# Side-chain replacements in a minibinder against a DUF6894 protein

The target was a DUF6894 domain-containing protein from an unclassified Devosia.

Target sequence: MPRFFFDISEDDKTVVDPDGHELPSVQKAHEEAVRTTSELSMDTACTTKAHAVKVAVSDASHHLICTTNVSFDPGEIDI

Starting minibinder: SSKGKKSFKDVPNSLRPFADIFEEEGIEVEELEDLYEKVKTKNSAGDVISIAKEVFGESFADKLEKLAEKYSSVTFILKFRYFLVLLLN

Backbone model:
């Protein structure tokens, strides 16, 4: 089963995935990246501050497969 | 080292629930390396939870398993390993 590496950025902090995760295809790796980005973004939604989550997926040869992003802008109070 | 000055207070808000479990169980940041080395190659949440039980006991593992129910298996593993790497670096 191919191995994919999910580098995760939350705001200004990035963690490189040193170990990877075995998934059956590029399509599945993309689906998991989308799901992970969405789930991580939902975890941070309880603040009034902007945030961004990015997941970059690579294969074992370090080829970039996809990048998924969510950015949240809560707006500001207008008075 | 100066890199070892990380504390559970330094995590992003999205990782706070993981940090809370470690603090509740009285686990220090300096104790995370053994856990990380054992979980870093695992592909399932169940395997990660089993290792957590082996390393830190059933009370810790039960809390971690409850948190893991919020996510898909892949998301939980990535988020937990991200948390560990962030604190160990």
């Amino acid at each position: 089963m191919p191995r994919f590496f999910f580098d995760i950025s939350e705001d200004d902090k990035t963690v490189v995935d040193p170990d990877g995760h075995e998934l059956p295809s590029v399509q599945k790796a993309h689906e998991e990246a989308v799901r992970t980005t969405s789930e991580l973004s939902m975890d941070t939604a309880c603040t009034t501050k902007a945030h961004a989550v990015k997941v970059a997926v690579s294969d074992a040869s370090h080829h970039l497969i996809c990048t998924t992003n969510v950015s949240f802008d809560p707006g500001e109070i207008d008075i | 080292s100066s890199k070892g000055k990380k504390s559970f207070k330094d995590v992003p808000n999205s990782l706070r629930p993981f940090a809370d479990i470690f603090e509740e169980e009285g686990i220090e940041v300096e104790e995370l390396e053994d856990l990380y080395e054992k979980v870093k190659t695992k592909n399932s949440a169940g395997d990660v939870i089993s290792i957590a039980k082996e390393v830190f006991g059933e009370s810790f593992a039960d809390k971690l398993e409850k948190l893991a129910e919020k996510y898909s298996s892949v998301t939980f593993i990535l988020k937990f390993r991200y948390f560990l790497v962030l604190l160990l670096n």

All structures and outcomes were computed rather than measured, with each effect derived by comparing predicted interfaces.

## The loop around binder S14 and the surface near target H21

The paired replacements S14V and L86Y made predicted binding weaker than in the starting design. Binder S14, in a loop, had formed a hydrogen bond with target E10, while L86 in helix 5 had only grazed target K13. The mutant could not be placed on the target with confidence, so its contacts were unknown, and this comparison could not separate the two replacements. The starting design remained the current lead.

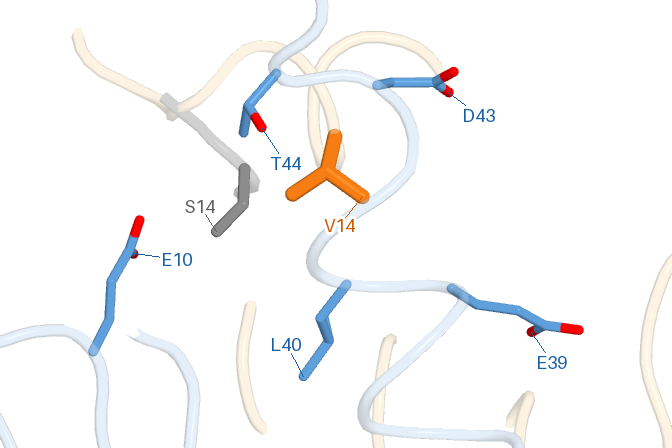
S14V is shown near target E10, L40 and D43, with the old side chain in gray, the new one in orange and target residues in blue. In every panel, a dashed line is a polar contact in that particular model; some don't hold up in repeat predictions, and the text doesn't count them.

After I77N, in helix 5, the binder was predicted to hold the target about as tightly as the current lead did. Isoleucine and asparagine alike made only glancing contact with target H21. Elsewhere, binder N43 lost its hold on H21 and R81 lost its salt bridge to target D17, while L78 gained contact with H21 and S14 with target D43. These changes may have offset one another. The replacement was not kept.

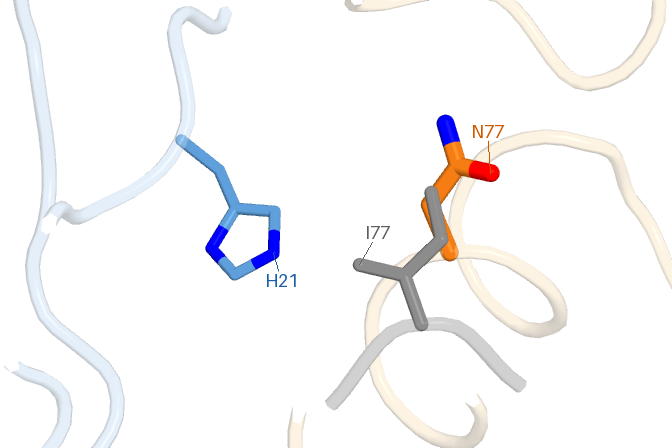
I77N is shown beside target H21.

Carrying S14V alone, the binder was expected to attach less firmly. Again, no reliable bound arrangement emerged, so the valine was enough to unsettle the model without L86Y. Valine has no hydroxyl to donate to the carboxylate of target E10, and its branched side chain can restrict a loop, either of which could account for the loss. S14 was retained.

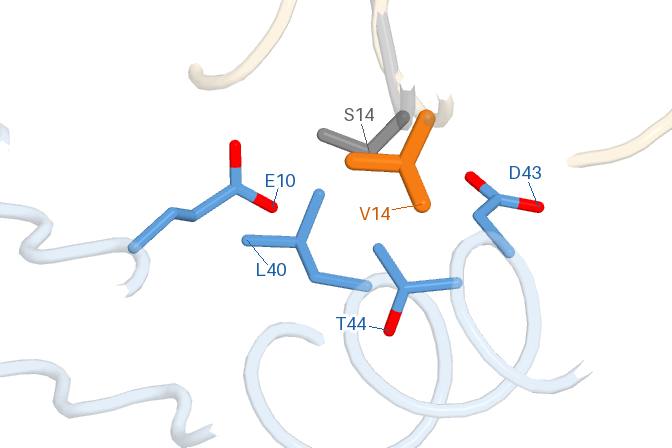
S14V is shown near target E10, L40, D43 and T44, with the mutant laid onto the earlier design's pose.

The loop replacement N13D made no appreciable difference to predicted binding. Neither the asparagine nor the similarly sized aspartate kept a steady contact with the target, which suggested that the added negative charge had little to act on in this background. The current lead was unchanged.

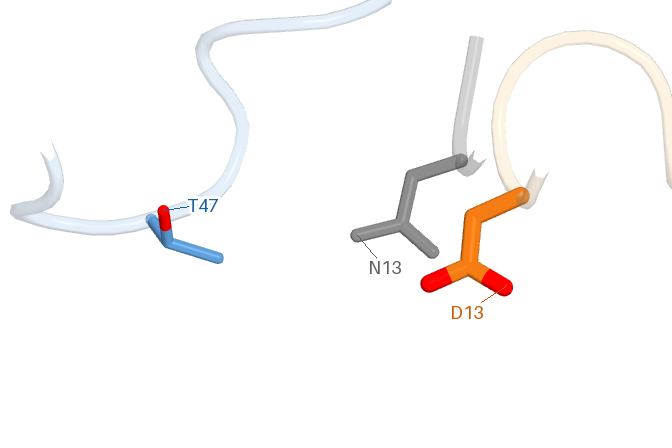
N13D is shown with target T47.

After N13D and R81K together, the modelled binder held the target more tightly than the current lead did. In helix 5, R81 had formed salt bridges with target D17 and D19 and a hydrogen bond to the backbone of target G20. The lysine kept only the backbone bond, while binder D13 now rested against target T44. Binder I77 and L78 gained contact with target H21, and V85 with target P18, although V74 lost its contact with H21 and N43 lost its backbone hydrogen bond to it.

Because N13D alone had been neutral, the gain appeared to require R81K, either by itself or in concert with D13. Lysine ends in a smaller group than arginine, which may have let helix 5 settle better against the target. This mutant became the current lead, and both replacements were carried forward.

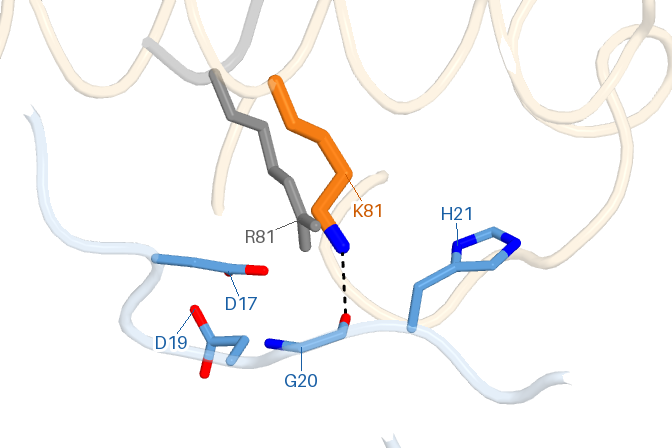
R81K is shown with target D17, D19, G20 and H21.

## The patch around target V15 and binder helix 1

V85F, in helix 5, weakened computed binding. The valine had fitted against target V15 and P18, whereas the phenylalanine lay against target K13 and V15, and the binder shifted on the target. Binder P12 moved from target E10 to D43, and S14 lost both its hydrogen bond to E10 and its contact with target L40. New interactions of binder N43 with target H21 and V74 with target F6 evidently did not compensate. The ring was probably too bulky for the space that valine had occupied, and the mutant was set aside.

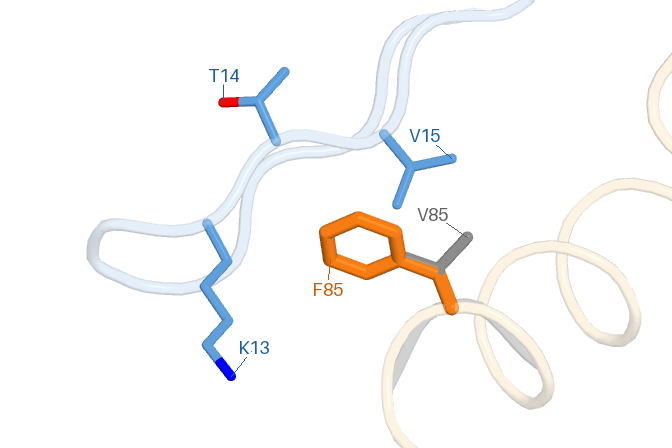
V85F is shown with target K13, T14 and V15, with the old binder laid onto the new pose.

Carrying P17K, in helix 1, the binder was predicted to attach more firmly. Neither proline nor lysine touched the target consistently, so direct contacts did not explain the gain. Removing a proline restores a backbone amide hydrogen and may have steadied the helix close to S14, or the added positive charge may have suited the acidic target surface from a distance. The mutant became the current lead.

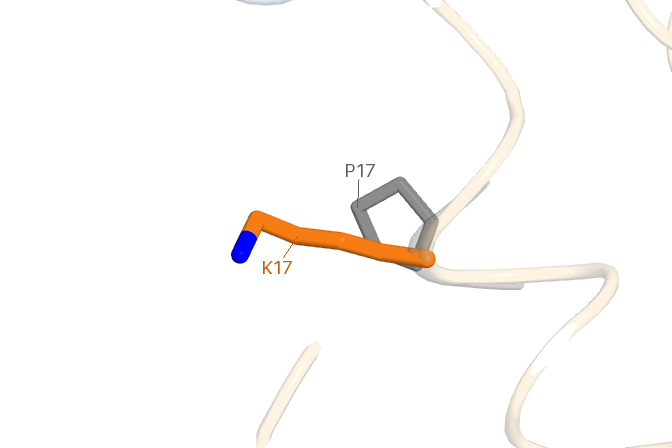
P17K is shown with no target residue close enough to be drawn.

Y82F and V85F together made predicted binding much weaker. Binder Y82, in helix 5, had lain against target I8, E10, V15 and L40 and formed a hydrogen bond with E10. Lacking the hydroxyl, F82 lost that bond and the contact with L40, while F85 touched target V15 but no longer P18. In helix 2, binder Y36 and K40 also came away from target D19. Gains elsewhere, including contact between binder L78 and target I8, were apparently insufficient. The cost of Y82F itself could not be determined from this pair, and neither replacement was kept.

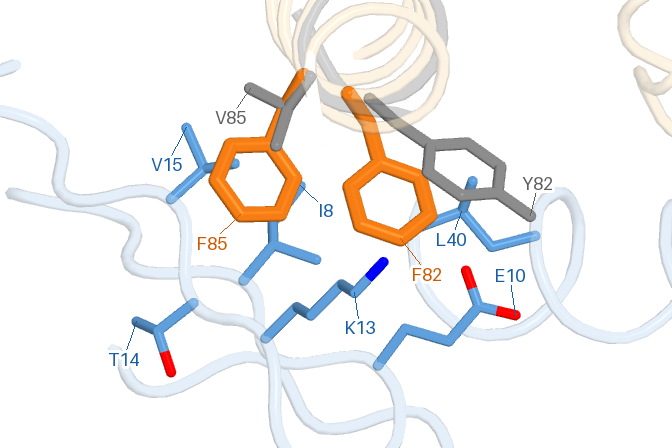
Y82F and V85F are shown with target I8, E10, V15 and L40, with the old binder laid onto the new pose.

After V85F alone, now in the background containing K17, the binder was expected to hold the target far more loosely than the current lead did. The phenylalanine again kept target V15 and lost P18. Binder Y36 no longer rested on target D19, V74 left target L23, and T75 switched its hydrogen bond from target E32 to T36. V85F was therefore sufficient for a large loss without Y82F. The repeated loss of P18 suggested that a compact side chain fitted this site better than a ring, and V85 was retained.

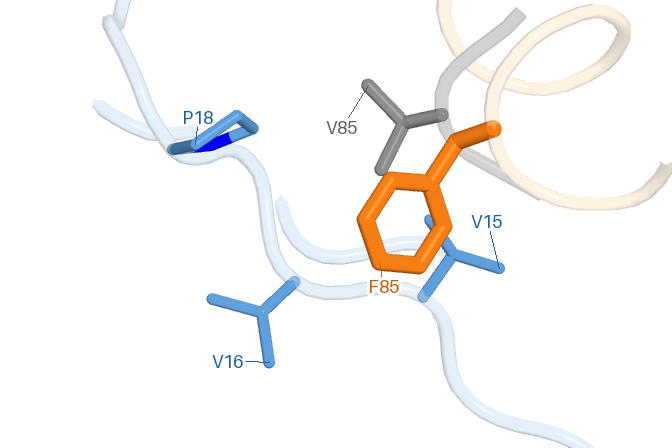
V85F is shown with target V15, V16 and P18.

## The contact faces of binder helices 2 and 5

Carrying Y36F, the modelled binder attached far less firmly. Y36, in helix 2, had both leaned on target D19 and formed a hydrogen bond with it, whereas F36 made no lasting contact with the target. Binder V85 also lost target P18, although N43 gained contact with target H21. Since the two side chains differ only by a hydroxyl, the hydrogen bond probably held the ring against this target loop. The tyrosine stayed in the current lead.

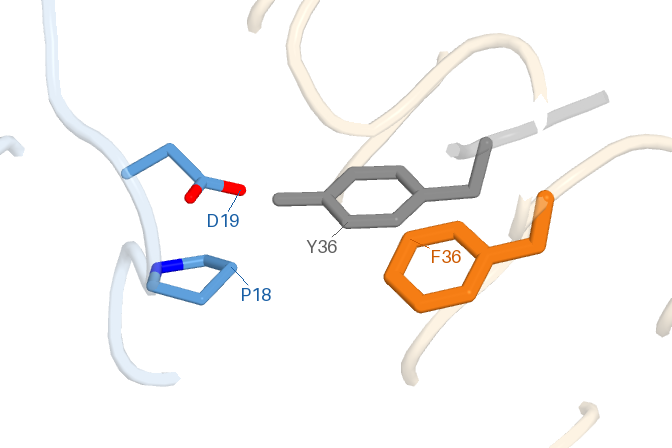
Y36F is shown with target P18 and D19.

V74H, in helix 5, made computed binding much weaker. The histidine preserved the valine's contacts with target L23 and E32 and also reached target F6, while neighbouring binder T75 gained hydrogen bonds to target T36 and E39. Farther away, however, packing was lost between binder P12 and target E10, S14 and target L40, and Y36 and target D19. A larger, more polar side chain at this partly hydrophobic site may have gained local contacts at the expense of the overall fit. The replacement was discarded.

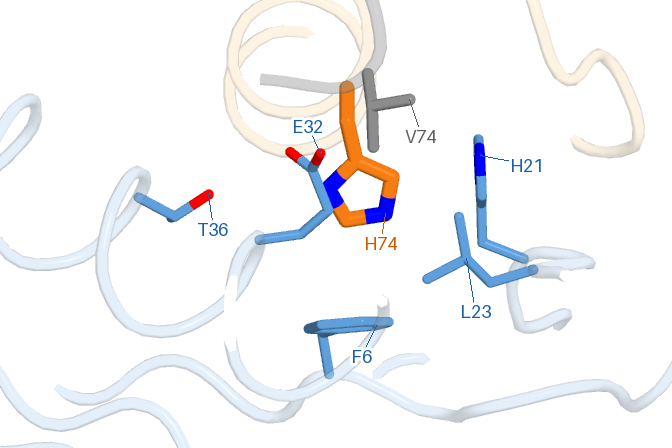
V74H is shown with target F6, H21, L23, E32 and T36.

After K17P and K79A, the binder was predicted to hold the target more loosely than the current lead did. Binder position 17 had no steady contact with either side chain. K79, in helix 5, had lain along target L40 and formed a salt bridge with target D43, whereas the short, uncharged alanine only brushed L40. Binder T75 also lost its hydrogen bond to target E32 and its contact with R35, while gaining contact with T36. Losing the salt bridge plausibly contributed, but K17P reversed an earlier gain, so the decline could not be assigned to K79A. Neither replacement was carried forward.

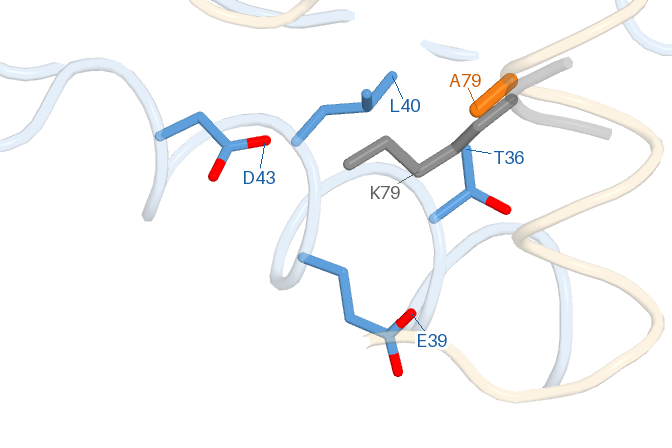
K79A is shown with target T36, E39, L40 and D43.

Carrying L86F, the binder was expected to attach with about equal firmness. At this position in helix 5, both leucine and phenylalanine rested against target V15. The site thus seemed to have room for a ring, unlike adjacent position 85, but drew no benefit from it. The current lead kept L86.

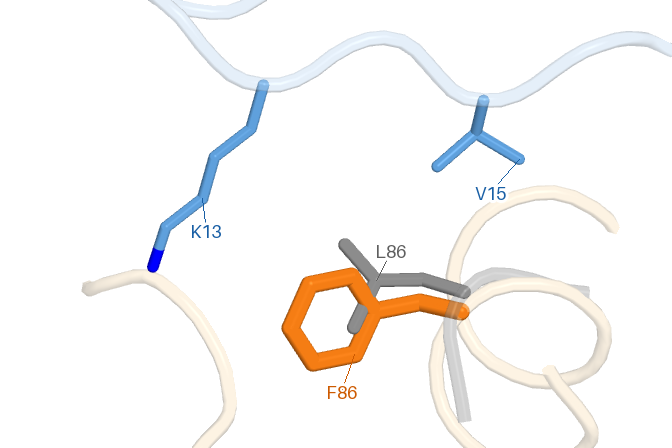
L86F is shown with target K13 and V15.

## The acidic surface at target E39 and D43

The loop replacement Y71S made predicted binding stronger. The tyrosine had lain against target E39 and formed a hydrogen bond with target D43, whereas the serine bonded directly to E39. Binder S72 gained contact with target R35 and T75 with target T36, and K79 added a salt bridge to E39. Removing the ring while retaining a hydroxyl probably allowed the loop and helix 5 to fit more closely along the target helix. This mutant became the current lead.

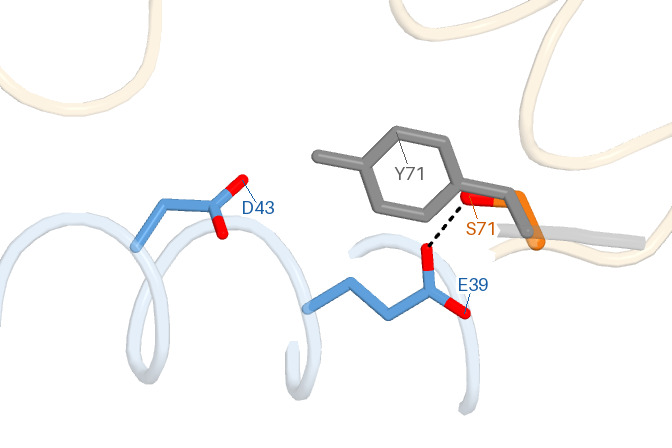
Y71S is shown with target E39 and D43.

After K17R, the modelled binder held the target about as tightly as the current lead did. Neither side chain at this helix 1 position made a persistent contact with the target. Both are positively charged and both suit a helix, so the result did not distinguish between the possible explanations for the effect of P17K. The lysine was retained.

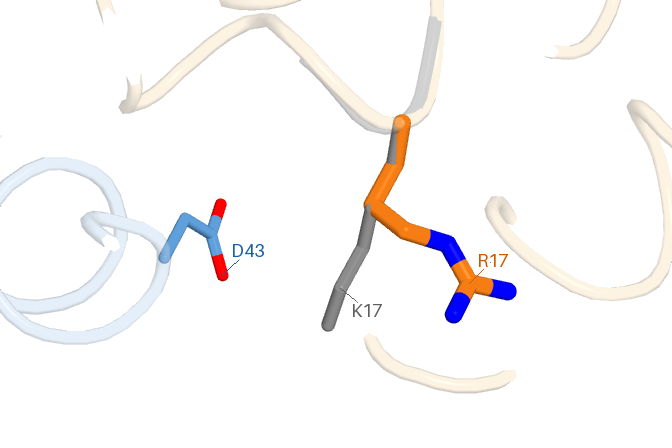
K17R is shown with target D43.

Carrying S71N, the binder was predicted to attach less firmly. The asparagine still formed a hydrogen bond with target E39, but binder S72 lost its contact with target R35, and T75 no longer rested on target T36 and E39. The hydrogen bond alone therefore seemed insufficient to explain the advantage of serine. Both asparagine and tyrosine are larger and both fared worse, suggesting that small size let the neighbouring residues reach the target. S71 was kept.

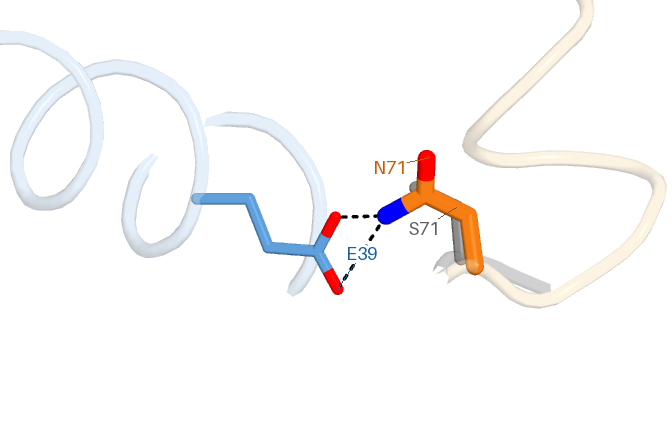
S71N is shown with target E39.

## The interface as a whole

The best design overall carried N13D, P17K, Y71S and R81K. Its interface was modelled with confidence, and its predicted binding was far better than that of the starting design.

Final minibinder: SSKGKKSFKDVPDSLRKFADIFEEEGIEVEELEDLYEKVKTKNSAGDVISIAKEVFGESFADKLEKLAEKSSSVTFILKFKYFLVLLLN

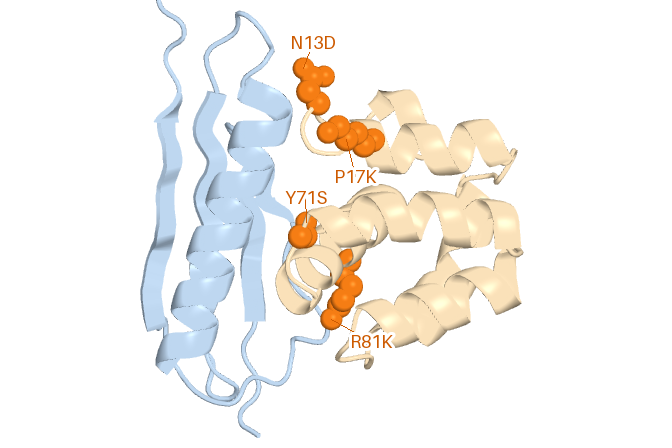
The whole final complex is shown with the target in pale blue, the binder in pale orange and the side chains that differ from the start as orange spheres.

The predictions favored a binder whose helix 5 covered the target's hydrophobic residues, with V74 on target L23, L78 on F6, Y82 among I8, V15 and L40, and V85 on V15 and P18. Compact nonpolar side chains suited binder positions 74 and 85, whereas position 86 accepted either leucine or phenylalanine.

Around this core, the models favored hydroxyl-bearing side chains facing the target's carboxylates. Binder S14 and Y82 bonded to target E10, Y36 to D19, S71 to E39, and S72 and T75 to E32, with single replacements supporting the choices at positions 14, 36 and 71. Binder K79 paired with target E39 and D43, although its contribution was never isolated. Lysine was preferred to arginine at binder position 81 alongside D13, and either served at position 17.

The changes to avoid, according to the predictions, were removing the hydroxyl at binder position 14 or 36, placing proline at 17, and enlarging the side chains at 71, 74 or 85. At those three sites, the larger residues kept or even added local contacts but lost others elsewhere, so the models favored small side chains that appeared to let the whole interface close.